Mutating a minibinder against a K Homology domain

An arginine sits between a glycine and an aspartate in a short loop of the target, a K Homology domain-containing protein from unclassified Candidatus Omnitrophota. The helices on either side carry both hydrophobic and charged residues.

Target sequence: MDNLKISVLLERDDFKMEIIGRDARNIRCFEQETGVKVVIDDTPQRVFLVGTDLPSLENARRIMEKLVRDKKITEAKIKEYKKLCSE

Starting minibinder, 69 residues: GMTAKELALKFFFYQGNGKDYKDYLDLLTAEELKALAKYLAENFPYDSPGDIEIMKEIKKYIEEKKKKQ

In silico complex, binder last:
Amino acid sequence: MDNLKISVLLERDDFKMEIIGRDARNIRCFEQETGVKVVIDDTPQRVFLVGTDLPSLENARRIMEKLVRDKKITEAKIKEYKKLCSE
Amino acid sequence: GMTAKELALKFFFYQGNGKDYKDYLDLLTAEELKALAKYLAENFPYDSPGDIEIMKEIKKYIEEKKKKQ
Repeated sequence: MDNLKISVLLERDDFKMEIIGRDARNIRCFEQETGVKVVIDDTPQRVFLVGTDLPSLENARRIMEKLVRDKKITEAKIKEYKKLCSE
Repeated sequence: GMTAKELALKFFFYQGNGKDYKDYLDLLTAEELKALAKYLAENFPYDSPGDIEIMKEIKKYIEEKKKKQ
């Protein structure tokens, strides 16, 4: 019953602030909607997704990659991309 | 000292790690709090009542730090 860990590449470290969002609203919403944990530390240009099953992690990675590409994250966009990537 | 961006990164890391951001504000000087507030206002415009409350708290901490000087 080991956790799996995958990474998402960022162009810049300051985008970590957008992923977290004011009052942590974005990171909490992302974790609630995808069921994976987001780990953000000092590792340059990376955030990590942690979960127990690979399909959920790959789905969460796809959602996160779309959010990063947009360069703006909102709770509405997280839910929109969850719907698109769940099909 | 830390740059405004560095102050903001730590501010967000506190929130993202489930810590009380007020504990972080306690560690900052009045000058650092002003720089943080300016950076947040310029780069993360508020869209909710919760955002407004956080900015009010930062202003409150600035005033409290000034009284101790």

All structures and effects here came from computational assessment of the interface, with nothing measured in the lab. The starting design could not be placed reliably on the target. Each trial was made from, and compared with, the best design so far, called the reference.

1. Y39F left predicted affinity about where it was. Removing the hydroxyl from this tyrosine in binder helix 3 gave a phenylalanine that rested against target M17. The starting design offered no dependable contacts for comparison, and it remained the reference.

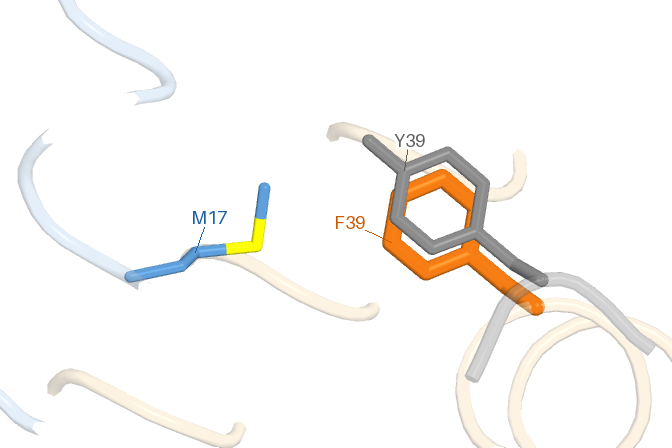
Y39F beside target M17, with the old side chain in gray, the new one in orange and the target residue in blue. Each close-up shows one of several predicted models, with close polar atoms joined by dashes; the text counts only contacts that most of the models share.

2. With D47E, predicted binding improved relative to the reference. Where the binder's placement had been uncertain, this loop position now formed a salt bridge with target R25. Glutamate carries the same charge as aspartate one methylene farther out, which probably helped it reach the arginine. D47E was carried forward.

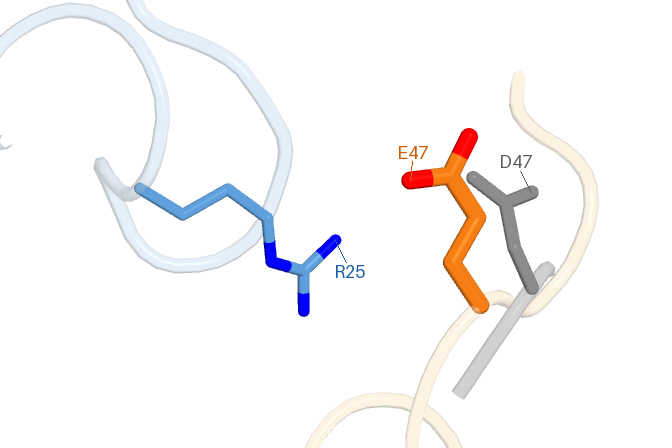
D47E shown with target R25.

3. F12M with Y39F was predicted to be strongly unfavorable for binding. In the reference, F12 in binder helix 1 lay against target M17, I20 and G21, and binder Y39 also met M17. The mutant could not be positioned reliably. A flexible methionine may be a poor substitute for a flat ring on this patch, though F12M was never tried alone. Neither mutation was kept.

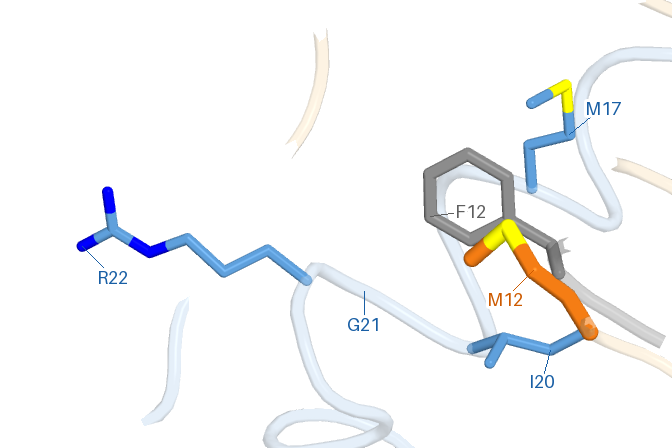
F12M shown with target M17, I20, G21 and R22.

4. Y46P raised predicted affinity far above the reference. The tyrosine in the binder loop had leaned on target R22, which proline only grazed. Binder M55 gained contact with that arginine, while binder F44 lost its packing there and L40 its backbone hydrogen bond. Binder Q15 also lost a hydrogen bond to the backbone of target D23. These contacts do not explain the gain, though proline may have stiffened the loop in a useful shape. Y46P was kept.

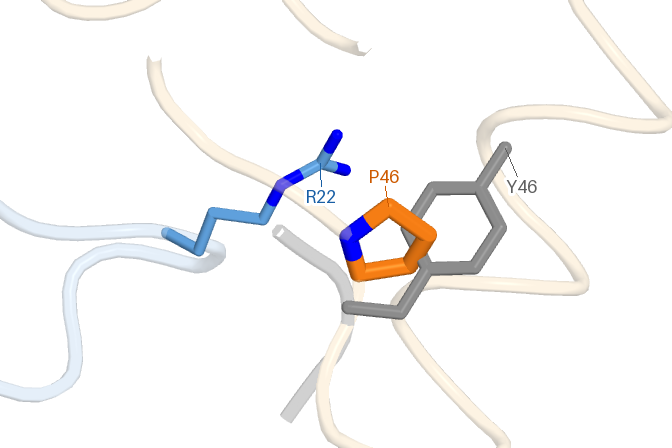
Y46P next to target R22.

5. With Q15Y, L40F and P46S, modelled binding deteriorated sharply. Q15 in binder helix 1 had brushed target D23 and A24, while L40 in helix 3 and P46 in the loop had brushed target R22. No trustworthy arrangement of the mutant complex emerged. The larger rings may have crowded the interface, or serine may have loosened the loop. The reference stood.

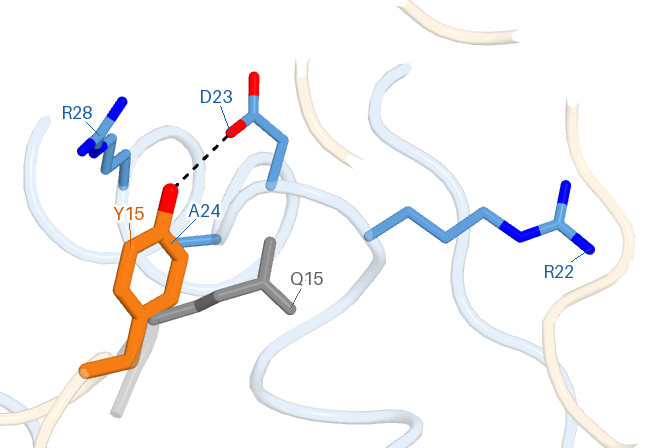
Q15Y shown with target R22, D23, A24 and R28.

6. F12Y was computed to be highly unfavorable for binding. Phenylalanine had covered target M17, I20 and G21, and one added hydroxyl left the binder without a dependable placement. A polar group is costly to bury without a hydrogen-bonding partner, which may be why tyrosine suited this nonpolar patch so poorly. F12 stayed.

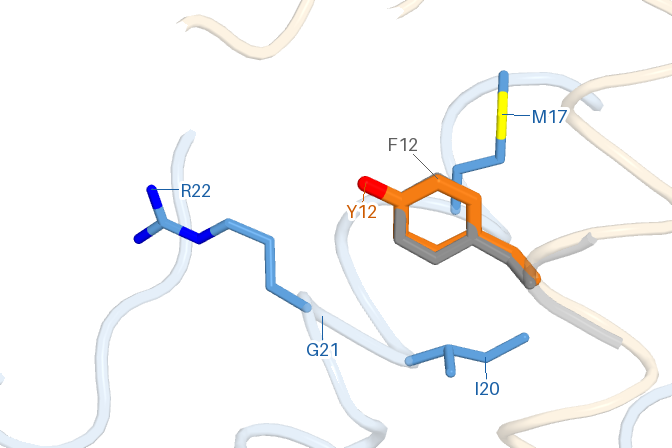
F12Y shown with target M17, I20, G21 and R22.

7. F13I with K22R improved predicted affinity over the reference. F13 in binder helix 1 had pressed against target K16, I20, I40 and D41, whereas isoleucine lightly met I20, I40, D41 and D42. Binder position 22, in helix 2, had no consistent target contact before or after. Binder L9 gained packing with target K16, and binder F44 replaced M55 against target R22. The smaller side chain may have let the helix settle differently, but the mutations were not separated. Both were carried forward.

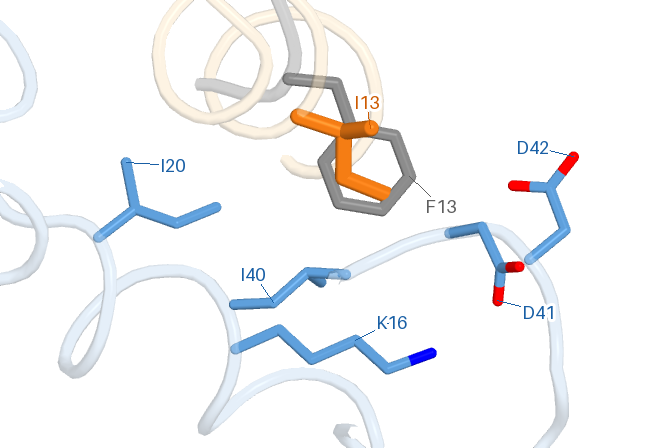
F13I among target K16, I20, I40, D41 and D42.

8. With Q15I and F44A, predicted binding fell far below the reference. Isoleucine made firmer contact with target D23 than glutamine had. In the binder loop, alanine preserved the backbone hydrogen bond and packing with target R22 but lost the ring's contact with M17. Binder F12 also picked up contact with the arginine. Uncovering part of M17 is a plausible cause, although Q15I may have contributed. Both were dropped.

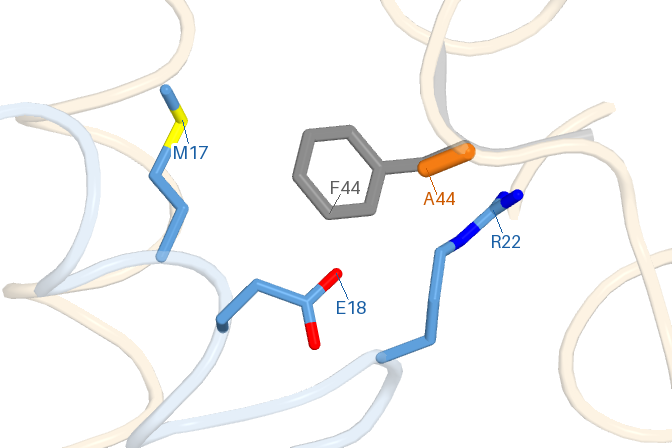
F44A shown with target M17, E18 and R22.

9. The combination of A8G, K10E and F12L was predicted to be very unfavorable for binding. Along binder helix 1, A8 had grazed target M17, K10 had formed a salt bridge with target D42, and F12 had covered target M17, I20 and G21. The mutant had no reliable placement. Any of the three could have been responsible, since glycine tends to destabilize helices, glutamate repels aspartate, and leucine lacks a flat aromatic face. None was kept.

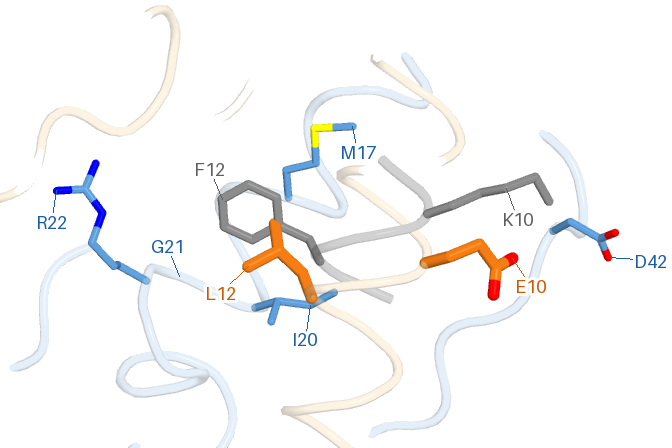
F12L and K10E with target M17, I20, G21, R22 and D42.

10. Q15M with E47K lowered predicted affinity. Methionine lay more fully against target D23 than glutamine had. In the binder loop, however, E47 had formed salt bridges with target R22 and R25, and lysine found no lasting partner. Placing a positive charge near these arginines probably accounted for the decline, though it was not tested alone. The reference was unchanged.

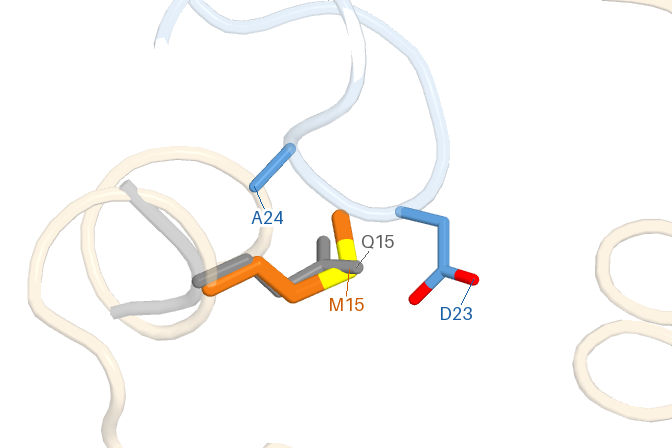
Q15M beside target D23 and A24.

11. With F12Y, now on the reference containing F13I and K22R, computed binding deteriorated greatly. This time tyrosine occupied the same patch as phenylalanine, on target M17, I20 and G21. However, binder L9 lost contact with target M17, and binder F44 lost its packing against target R22. The hydroxyl may have disturbed the surrounding fit even with the ring in place. F12 was again retained.

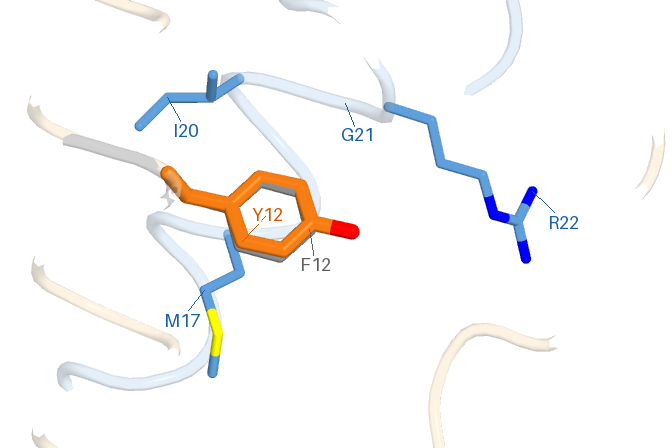
F12Y with target M17, I20, G21 and R22 around it.

12. Q15L was about neutral for predicted binding. Glutamine had skimmed target D23 and A24, and leucine did the same while just reaching I20. Elsewhere, binder D51 came close to the like-charged target D23. Such light contact probably offered little to gain, and the mutation was not adopted in this trial.

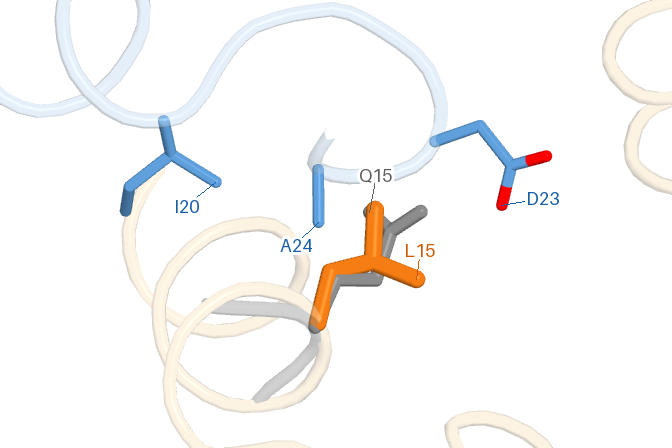
Q15L shown with target I20, D23 and A24.

13. A8M, K10E and F44M together greatly diminished predicted affinity. Binder M8 engaged target M17 more than alanine had, but E10 lost the salt bridge to target D42, and M44 kept only the backbone hydrogen bond to target R22. Binder L9 and Y39 came off target M17, and I54 came off D23. New contacts from binder F12 to target R22 and from Q15 to the D23 backbone did not compensate. Disrupted packing and the charge reversal may both have mattered. All three were discarded.

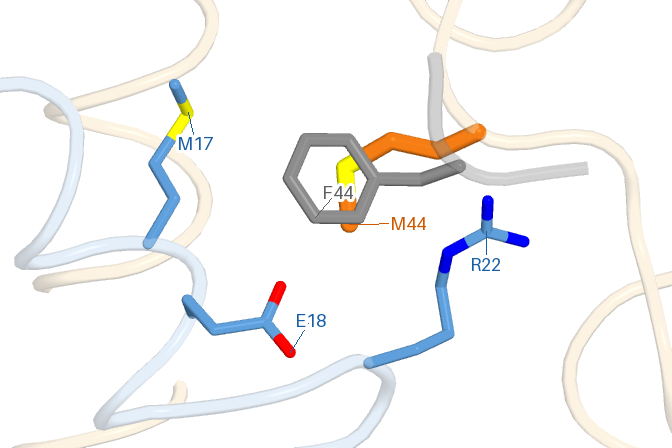
F44M shown with target M17, E18 and R22.

14. With P45Y and D51E, modelled binding weakened. Binder P45 had made a backbone hydrogen bond from the loop to target R22, whereas tyrosine simply rested against that arginine. D51 in binder helix 4 had touched target R22 and formed a salt bridge with R25, but glutamate held neither. Binder I54 also lost target D23. The lengthening that helped at position 47 may have misplaced the charge here, or losing proline may have reshaped the loop. The reference stood.

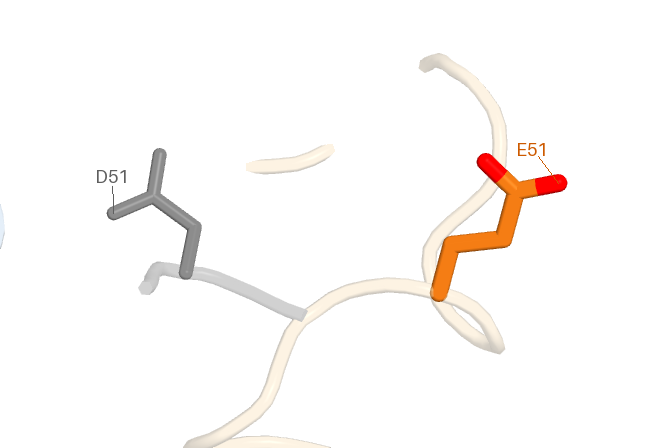
D51E with the old binder laid onto the new pose and no target residue near enough to draw.

15. L9R, F44N and E47M together were predicted to be strongly unfavorable for binding. L9 in binder helix 1 had lain against target K16 and M17, while arginine met D13 and M17 and formed a salt bridge with D14. Binder N44 retained only the backbone hydrogen bond to target R22, M47 lost the bridges to R22 and R25, and I54 left D23. The new charge pair apparently could not offset these losses, and none of the mutations was kept.

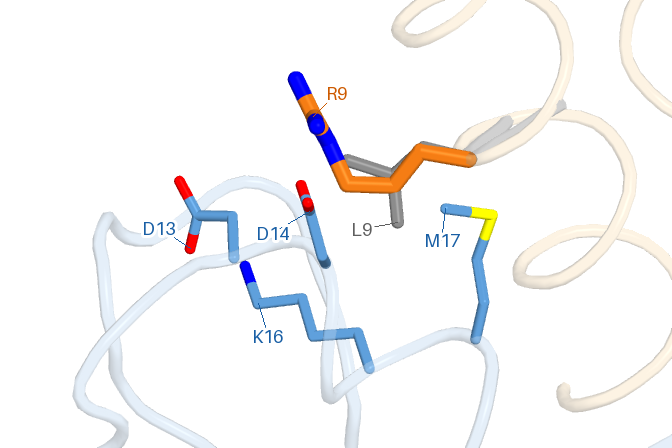
L9R among target D13, D14, K16 and M17.

16. G50S with K68A increased predicted affinity. Both positions lie in binder helix 4. Glycine had made no regular contact, whereas serine hydrogen bonded to target D23 and R25. A small hydroxyl that can both donate and accept suits such a mixed-charge spot. Position 68 had no stable target contact either way, so G50S was the likelier cause, though it was not isolated. Both were carried forward.

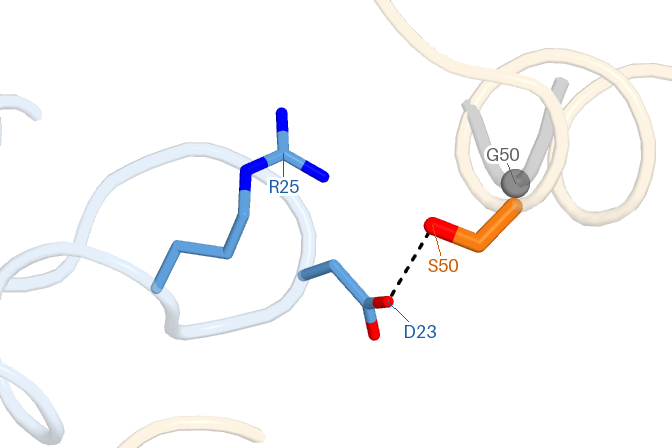
G50S shown with target D23 and R25.

17. With Q15L, G16A and S48A, predicted binding improved on the reference. In binder helix 1, L15 settled against target D23 and A16 against I20, where the old residues had made only glancing contact. In the binder loop, A48 gave up serine's hydrogen bond to target R25 and just brushed it. Closer packing and alanine's greater helix propensity may have outweighed that loss. Q15L alone had been neutral on an earlier reference, so the credit could not be assigned to one mutation. All three were kept.

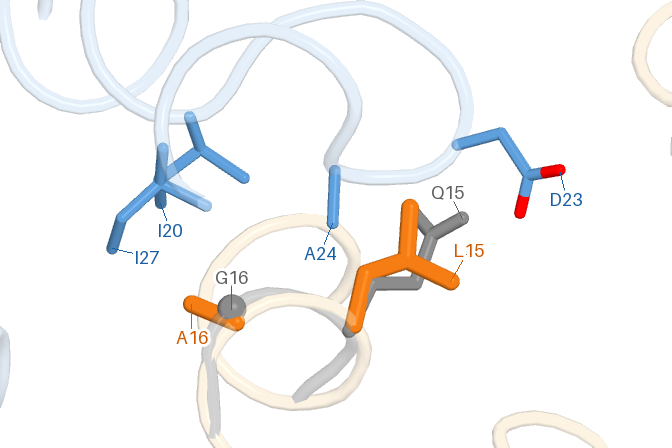
G16A and Q15L with target I20, D23, A24 and I27.

The design from trial 17 was the best overall and was predicted to bind far better than the start, with a confidently modelled interface. It carried F13I, Q15L, G16A, K22R, Y46P, D47E, S48A, G50S and K68A.

Final sequence: GMTAKELALKFFIYLANGKDYRDYLDLLTAEELKALAKYLAENFPPEAPSDIEIMKEIKKYIEEKKKAQ

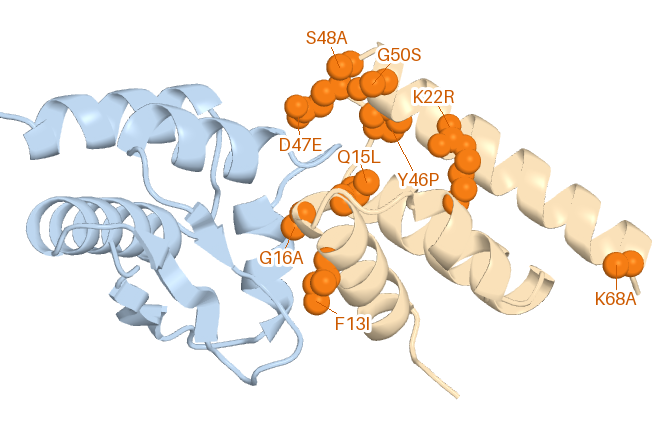
The whole final complex, with the target in pale blue, the binder in pale orange and the side chains that differ from the start as orange spheres.

For this target, the predictions favored hydrophobic cover over M17, I20 and G21. Binder F12 spanned that patch, with L9, Y39 and F44 around M17 and a small A16 against I20. Phenylalanine at position 12 was the clearest preference, since tyrosine alone was much worse in two backgrounds. Around the edges, binder L15 and I54 lay against target D23, I13 met D41, K5 paired with D14, and N17 hydrogen bonded to the backbone of I40.

At target R22 and R25, the predictions favored acidic and small polar partners. In the final model, binder E47 formed a salt bridge with target R22 and D51 with R25, while S50 hydrogen bonded to D23 and R25. The binder loop also held target R22 through the F44 ring and the P45 backbone, and proline at position 46 gave the one large single-step gain.

Besides a hydroxyl on binder F12, the predictions argued against replacing the ring at 12 or 44, removing the negative charge at 47, reversing the charge at 10, and changing P45 and D51 together. Those further warnings came from combined mutations, so they are less certain for any one position.